Designing a nanobody against a Rickettsia ankyrin repeat protein

This site poses a problem of mixed chemistry. The target, an ankyrin repeat domain-containing protein from Rickettsia, offers a largely helical surface where nonpolar side chains lie among acidic ones, with an arginine in a nearby loop. A binder has to cover the greasy parts without stranding the charges away from water. All structures and binding effects described here are computed, not measured.

The target sequence is: MFEKLIEAIKAENTAEAQKLIAQMDTNELSKVNNDGDTTLSLAVLYRLEKVCELLIPRMSEQAINHIDNQWQHSFKYS

The starting nanobody is: QVQLVESGGGLVQAGGSLRLSCAASRRNSVIIRTAWFRQAPGKEREFVAKINAGGDTTTYGDSVKGRFTISRDKGKNTVYLQMDSLKPEDTAVYYCAARVIDFGGGVPIVASYWGQGTQVTVSS

Structure prediction before any mutation:
């Protein structure tokens, strides 16, 4: 289901993404693919605000922190 | 954009308690987490606690574990820091901050927004 969610995000299919997120567990939602992409990083890239709001409470802290590691640390956790 | 306002600071005796509040607003942005930091005179800013958008994941700095509790209101963008068993070493300006994905510009960015801070003074 991770790959299907990525496809829905890249297609900007918010309705399909919402259905898939509801069926997935934290481990599946928190995967990092071979290119270093997460469901959240791609949802940000494609500007899917609702998808980001649905993902963040459902993802592991480590997967969410992947975005922070890509951009810049200013302090320990913000 | 996110706007943050702290309240609840003040003077308290050692062993006492205070509850800080951070009210947040949000437009064209997604809050990743809200956090408390503190800065004592002559020291670097120190992480105190953070809470995710869902309210179910919390992390604390080692110096405050077991004494401080971060929480949030469901349905309101208000985050609280309950500070119990206060010590003189807890004296600092406490800042609330939010880490957000800001979609307000042409390119999404991940940014931190800060409040003005509230003074907490713990007398011995």
């Amino acid at each position: 289901m991770f790959e299907k969610l990525i496809e829905a995000i890249k297609a900007e299919n918010t309705a399909e993404a919402q259905k898939l997120i509801a069926q997935m567990d934290t481990n599946e939602l928190s995967k990092v693919n071979n290119d270093g992409d997460t469901t959240l990083s791609l949802a940000v890239l494609y500007r899917l605000e609702k998808v980001c709001e649905l993902l963040i409470p459902r993802m592991s802290e480590q997967a969410i922190n992947h975005i922070d590691n890509q951009w810049q640390h200013s302090f320990k956790y913000s | 954009q996110v706007q943050l306002v702290e309240s609840g600071g003040g003077l308290v005796q050692a062993g006492g308690s205070l509850r800080l509040s951070c009210a947040a607003s949000r437009r064209n942005s997604v809050i990743i987490r809200t956090a408390w930091f503190r800065q004592a005179p002559g020291k670097e800013r120190e992480f105190v606690a953070k809470i995710n958008a869902g309210g179910d994941t919390t992390t604390y700095g080692d110096s405050v574990k077991g004494r401080f509790t971060i929480s949030r209101d469901k349905g309101k963008n208000t985050v609280y820091l309950q500070m119990d068993s206060l010590k003189p070493e807890d004296t600092a300006v406490y800042y609330c901050a939010a880490r957000v994905i800001d979609f307000g510009g042409g390119v999404p960015i991940v940014a931190s927004y800060w409040g003005q801070g509230t003074q907490v003074t713990v007398s011995s």

Numbering runs sequentially along each chain, not by an antibody scheme. Initially, the nanobody's CDR1 loop places Val30 against the target's Glu49, Cys52 and Glu53, while its Arg33 engages Glu61 and Asn65. In CDR3, Arg99 pairs with the target's Asp68, Ile101, Phe103 and Pro108 gather around Val44, and the backbone hydrogen-bonds to Arg47. Every mutation is in the nanobody, and each mutant is compared with the parent sequence, the best design up to that point.

Changing valine 30 to histidine and isoleucine 101 to glutamine is predicted to weaken binding sharply. Both original side chains touch the target's Cys52, and the mutant has no reliable docked arrangement. Polar groups are plausibly costly to bury here, though either mutation could be responsible.

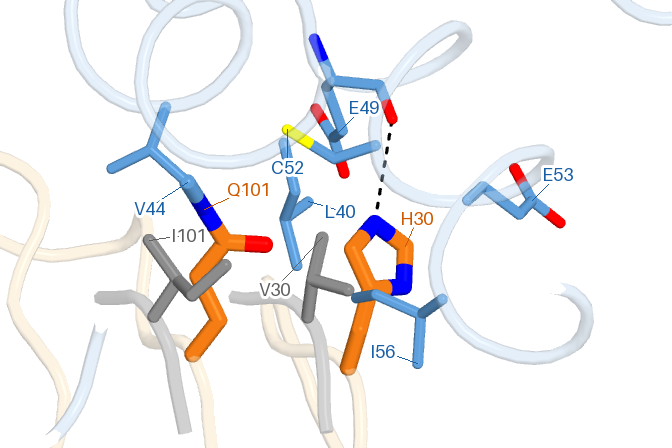
Valine 30 to histidine and isoleucine 101 to glutamine near the target's Val44, Glu49 and Cys52, with old side chains gray, new ones orange and target residues blue. Dashes in these pictures mark polar contacts in a single prediction; only those that persist from model to model count as bonds in the text.

Arginine 33 to glycine with isoleucine 101 to leucine leaves the score essentially level. Glycine gives up the salt bridge to the target's Glu61 and the hydrogen bond to Asn65, while leucine keeps Val44 and Cys52. The nanobody shifts and makes other CDR1 contacts, so a loss and a gain may be cancelling.

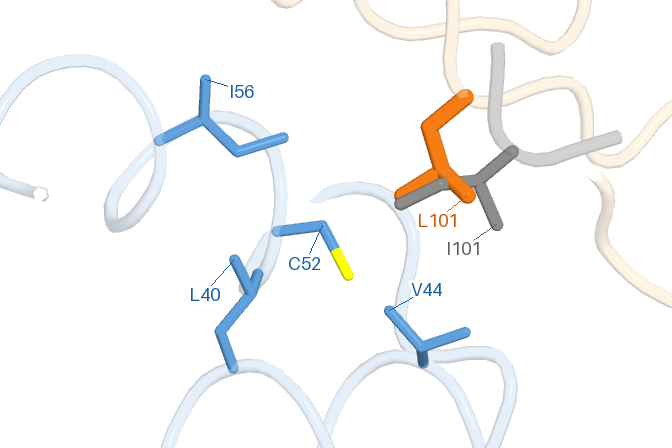
Isoleucine 101 to leucine beside the target's Val44 and Cys52.

The calculation disfavors arginine 33 to lysine combined with lysine 50 to phenylalanine. Lysine keeps the charge that paired with the target's Glu61, and CDR2 position 50 had no stable contact to lose. Yet the mutant cannot be placed with confidence, leaving the cause unresolved.

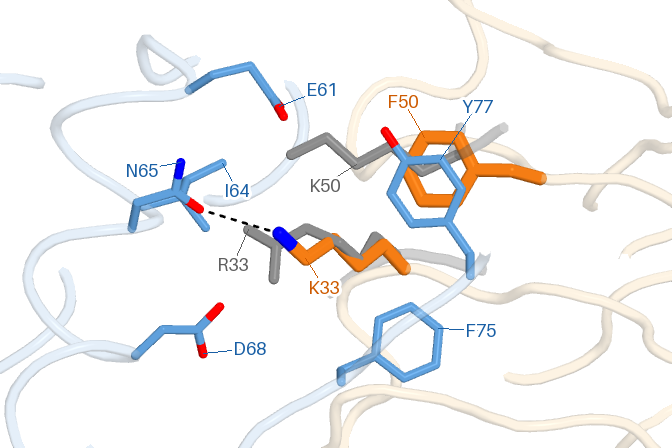
Arginine 33 to lysine and lysine 50 to phenylalanine, with the target's Glu61, Asn65 and Asp68.

Threonine 57 to leucine plus valine 107 to arginine makes no clear difference to predicted binding. The CDR2 leucine rests more fully against the target's Glu61, while the CDR3 arginine only grazes Arg47, Gln70 and Trp71. Neither finds an obvious chemical complement.

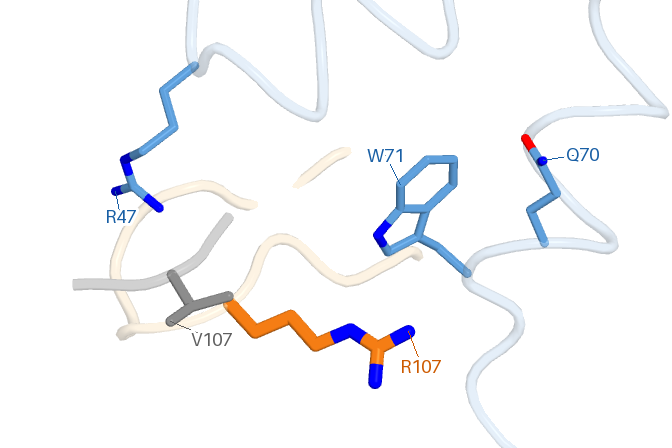
Valine 107 to arginine near the target's Arg47, Gln70 and Trp71.

Isoleucine 32 to leucine, in CDR1, is neutral by the score. The isoleucine skims the target's Ile56 and Ile64, whereas leucine settles against both and reaches Ile67 and Asp68. More contact does not necessarily mean a better fit.

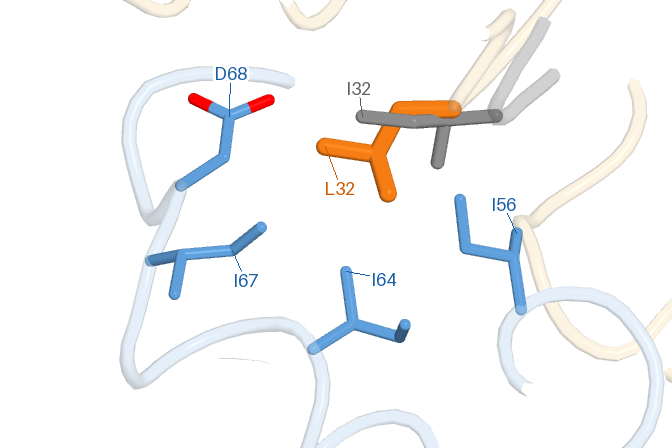
Isoleucine 32 to leucine among the target's Ile56, Ile64, Ile67 and Asp68.

Valine 30 to phenylalanine is predicted to diminish binding. The ring stays against the target's Glu49 and Glu53 but exchanges Cys52 for Ile56. This lone mutation suggests that a bulky aromatic fits less well between the glutamates than a compact side chain.

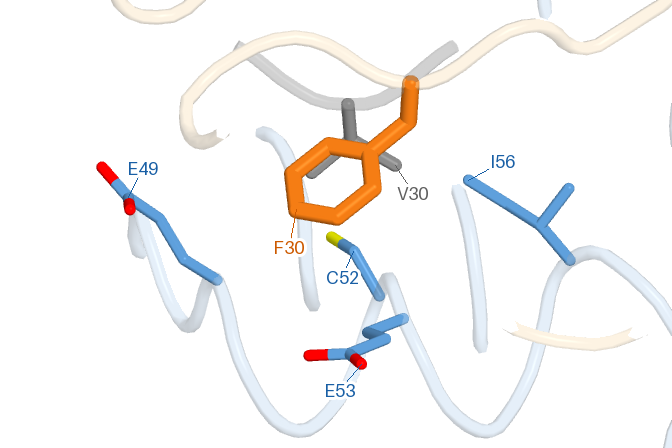
Valine 30 to phenylalanine beside the target's Glu49, Cys52, Glu53 and Ile56.

The mutant carrying phenylalanine 103 to leucine and proline 108 to alanine is inferior by the score. Leucine preserves the ring's contacts with the target's Val44, Arg47 and Glu49, but alanine loosens the hold on Val44. Both mutations remove nonpolar surface and one may relax CDR3, so the cost cannot be assigned to either.

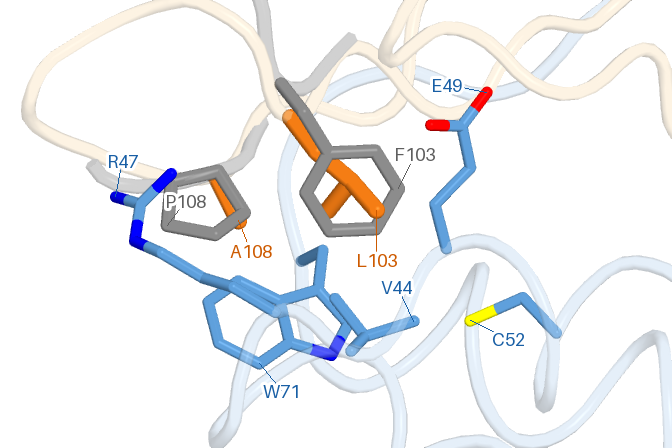
Phenylalanine 103 to leucine and proline 108 to alanine around the target's Val44, Arg47 and Trp71.

Isoleucine 101 to leucine, now alone, is predicted to strengthen binding, and this mutant becomes the parent sequence. The target partners are still Val44 and Cys52, but the nanobody shifts, bringing its Val30 onto Ile56, Phe103 onto Cys52 and Pro108 onto Trp71. Moving the side-chain branch outward by one carbon apparently lets the neighbors seat better. In hindsight, the earlier glycine at 33 probably offset this benefit.

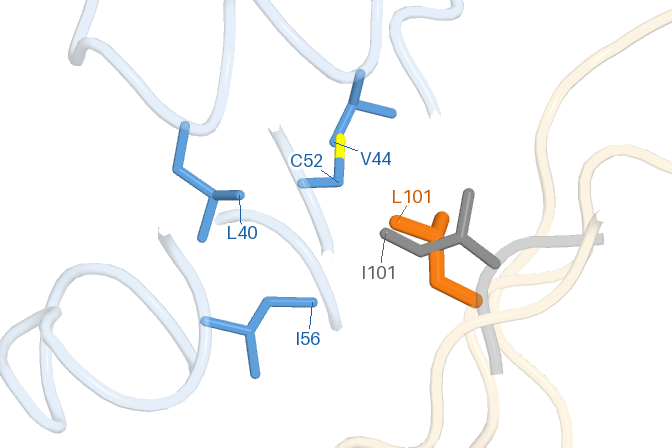
Isoleucine 101 to leucine with the target's Leu40, Val44, Cys52 and Ile56.

With asparagine 28 to arginine and isoleucine 109 to tyrosine, predicted binding is about unchanged. The CDR1 arginine turns a glancing contact with the target's Glu49 into a salt bridge, while position 109 goes from brushing Trp71 to brushing Phe75. The nanobody also moves and loses hydrogen bonds to Glu61 and Arg47, perhaps offsetting the new charge pair.

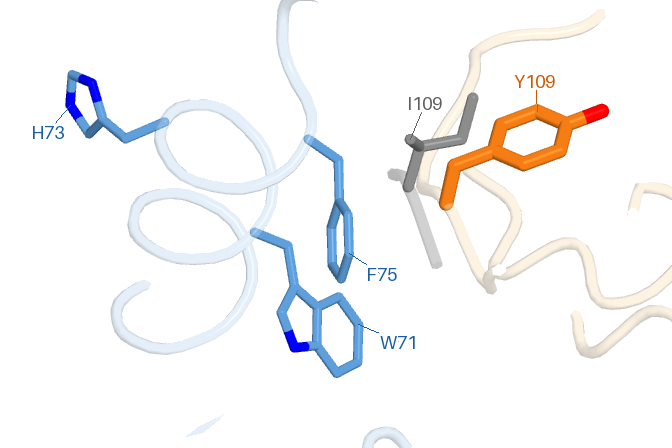
Isoleucine 109 to tyrosine near the target's Trp71, His73 and Phe75.

Pairing isoleucine 109 to tyrosine with alanine 111 to lysine is favored by the calculation, and both enter the parent sequence. This time the tyrosine lies against the target's His73, a reasonable partner for an aromatic ring. Position 111 has no lasting contact before or after, though lysine might help indirectly near an acidic surface. The same hydrogen bonds are lost as in the previous mutant, and neither mutation can take sole credit.

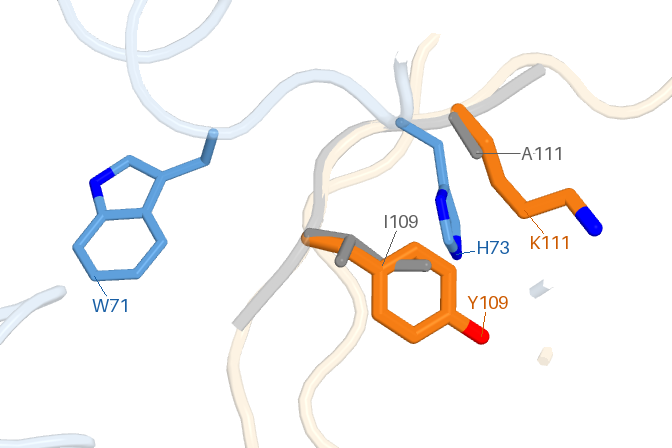
Isoleucine 109 to tyrosine and alanine 111 to lysine, with the target's Trp71 and His73.

Serine 29 to arginine, in CDR1, is strongly disfavored by the calculation. The serine's backbone hydrogen-bonds to the target's Glu49, whereas arginine finds no steady partner. The nanobody shifts, separating its Arg26 from Glu53 and its Pro108 from Trp71. Positive charge near acidic residues evidently is not enough, and the long side chain may disturb the loop.

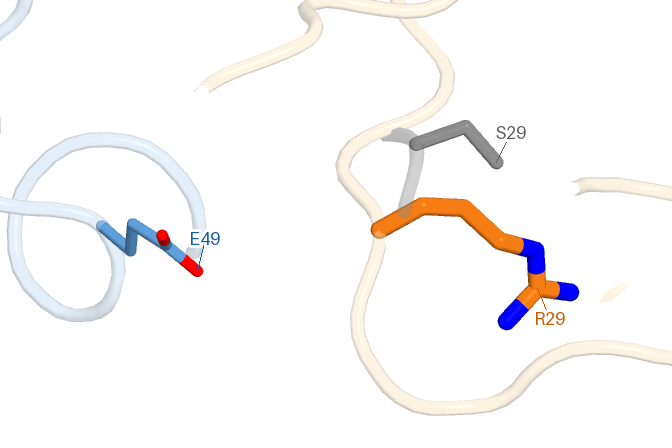
Serine 29 to arginine beside the target's Glu49.

Asparagine 28 to arginine together with glycine 106 to proline is predicted to boost binding, and both are carried forward. Arg28 again forms a salt bridge with the target's Glu49, despite the like charge of nearby Arg47. Proline retains the backbone hydrogen bond to Arg47, and the nanobody's Phe103 and Gly105 regain theirs, although its Ser29–Glu49 bond and Arg33–Glu61 bridge go. Proline may steady the CDR3 turn, but its effect is not isolated.

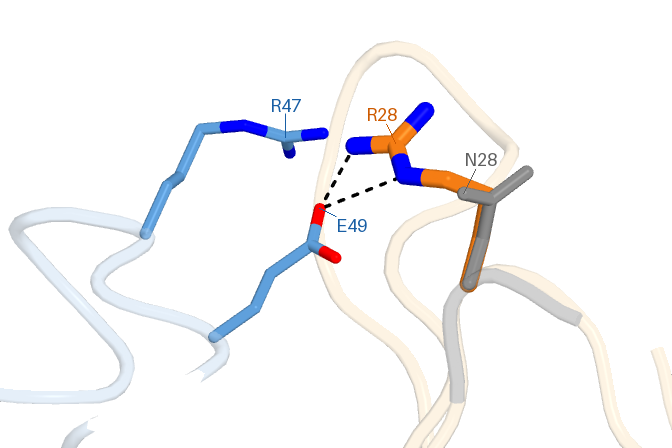
Asparagine 28 to arginine with the target's Arg47 and Glu49.

Predicted binding weakens greatly with isoleucine 32 to leucine and aspartate 56 to threonine. The isoleucine now spans the target's Ile56, Ile64 and Asp68, of which leucine keeps only Ile56, and the nanobody's Arg26 loses Glu53. CDR2 position 56 has no persistent contact in either form. Since leucine 32 was tolerated earlier, an indirect effect of the threonine is possible.

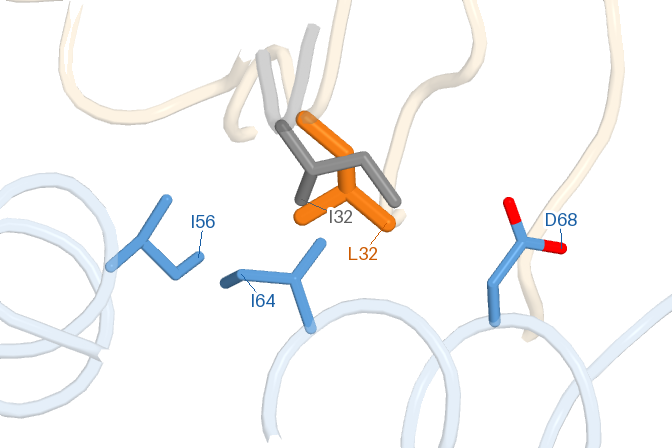
Isoleucine 32 to leucine near the target's Ile56, Ile64 and Asp68.

Threonine 34 to glutamate is far inferior by the score. Neither side chain holds a contact with the target, yet the nanobody's Ile32 leaves Ile56 and Asp68, and its Pro108 leaves Trp71. The added charge may unsettle the base of CDR1 or repel the acidic surface.

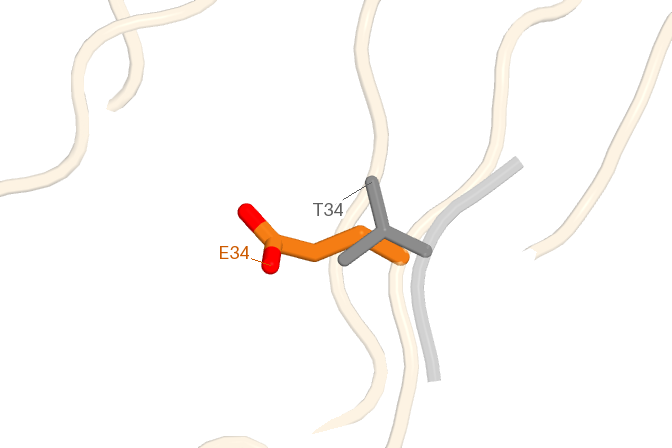
Threonine 34 to glutamate, with no target residue close enough to be drawn.

The calculation heavily disfavors glycine 105 to arginine. The backbone hydrogen bond to the target's Arg47 survives, but the same Ile32 and Pro108 contacts disappear. The turn may need glycine's conformational freedom, or tolerate another positive charge poorly; the contacts do not settle which.

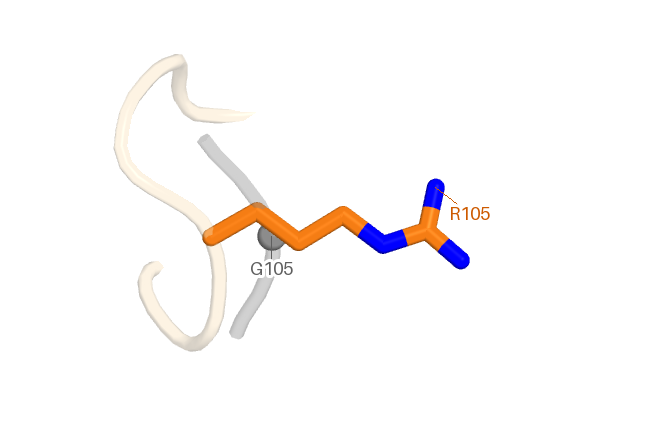
Glycine 105 to arginine, with no target residue near enough to appear.

Isoleucine 32 to leucine alongside valine 100 to alanine scores on a par with the parent sequence. Leucine keeps the target's Ile56, Ile64 and Asp68, and CDR3 position 100 has no regular partner either way. This adds to the suspicion that threonine 56 mattered in the earlier pairing.

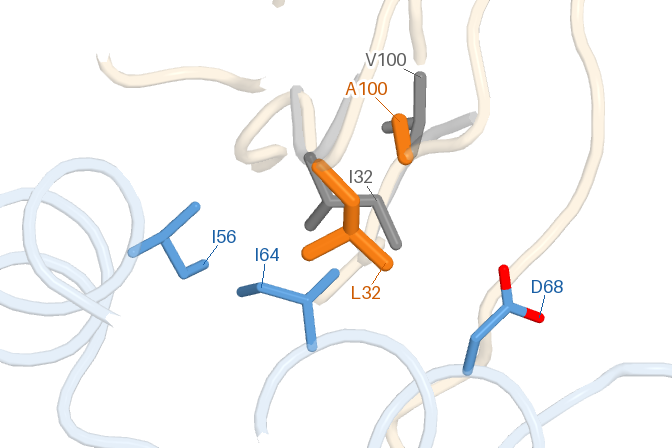
Isoleucine 32 to leucine and valine 100 to alanine, with the target's Ile56, Ile64 and Asp68.

Arginine 99 to aspartate with phenylalanine 103 to leucine is predicted to diminish binding severely. The charge reversal removes the salt bridge to the target's Asp68, and the aspartate lies against Phe75 instead. Leucine retains Glu49 and Cys52 but loses Arg47, backbone hydrogen bond included. Both are plausible costs, and they cannot be separated.

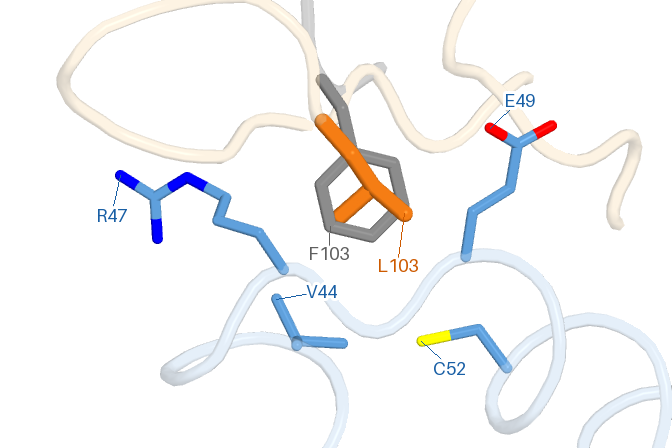
Phenylalanine 103 to leucine among the target's Val44, Arg47, Glu49 and Cys52.

Returning leucine 101 to isoleucine while changing valine 110 to isoleucine gives a much inferior score. Position 101 keeps the target's Val44 but loses Cys52. Position 110 trades Asp68 for Ile67 and forfeits its backbone-to-backbone hydrogen bonds with Trp71 and His73. The reversal undoes a favored mutation, and the extra carbon at 110 may push the backbones apart.

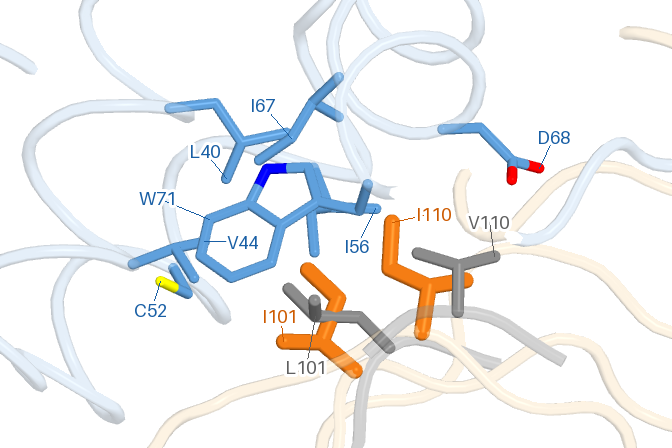
Leucine 101 to isoleucine and valine 110 to isoleucine, with the target's Val44, Cys52, Asp68 and Trp71.

Valine 30 to isoleucine has no appreciable effect on predicted binding. It keeps the target's Glu53 and Ile56 and adds Cys52. The position seems to accept a slightly larger aliphatic group without rewarding it, so the parent sequence stands.

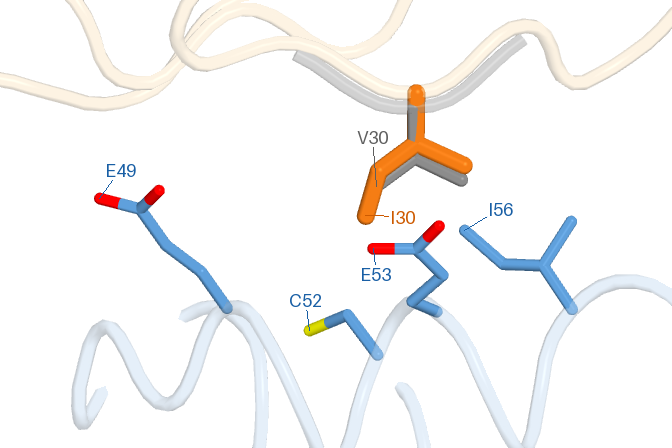
Valine 30 to isoleucine beside the target's Cys52, Glu53 and Ile56.

The best design overall carries asparagine 28 to arginine, isoleucine 101 to leucine, glycine 106 to proline, isoleucine 109 to tyrosine and alanine 111 to lysine. It is far superior to the start by the score, and its interface is modelled with confidence.

Its sequence is: QVQLVESGGGLVQAGGSLRLSCAASRRRSVIIRTAWFRQAPGKEREFVAKINAGGDTTTYGDSVKGRFTISRDKGKNTVYLQMDSLKPEDTAVYYCAARVLDFGGPVPYVKSYWGQGTQVTVSS

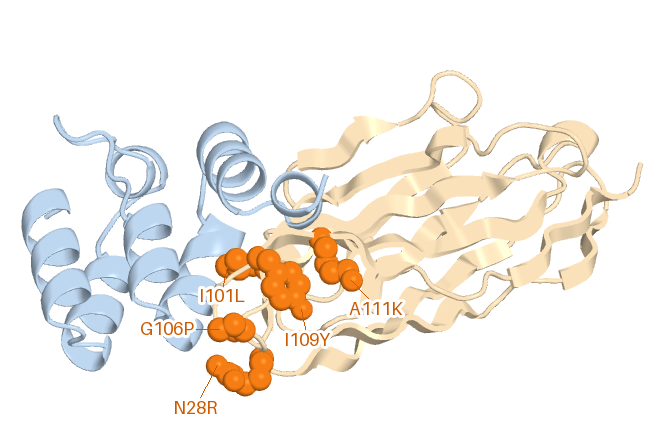
The whole final complex, with the target pale blue, the nanobody pale orange and side chains that differ from the start as orange spheres.

For this target, the predictions favor a closely fitted nonpolar center bordered by well-placed positive charges. The nanobody's Leu101, the one gain isolated by a single mutation, covers the target's Val44 and Cys52, flanked by Phe103 and Pro108. Position 30 suits valine or isoleucine, and position 32 isoleucine or leucine, both facing Ile56. Around them, the nanobody's Arg26 pairs with Glu53, Arg28 with Glu49, and Arg33 and Arg99 with Asp68. In CDR3, the backbone of Phe103, Gly105 and Pro106 holds the target's Arg47, Val110 pairs its backbone with Trp71 and His73, and Tyr109 adds a ring against His73.

The calculations argue against phenylalanine at 30, arginine at 29 or 105, and glutamate at 34. On weaker evidence, from paired mutations, they also discourage polar groups at 30 and 101, smaller side chains at 103 and 108, an acid at 99, threonine at 56 and extra bulk at 110. They favor preserving the shape and placement of the loops over simply adding contacts or charge.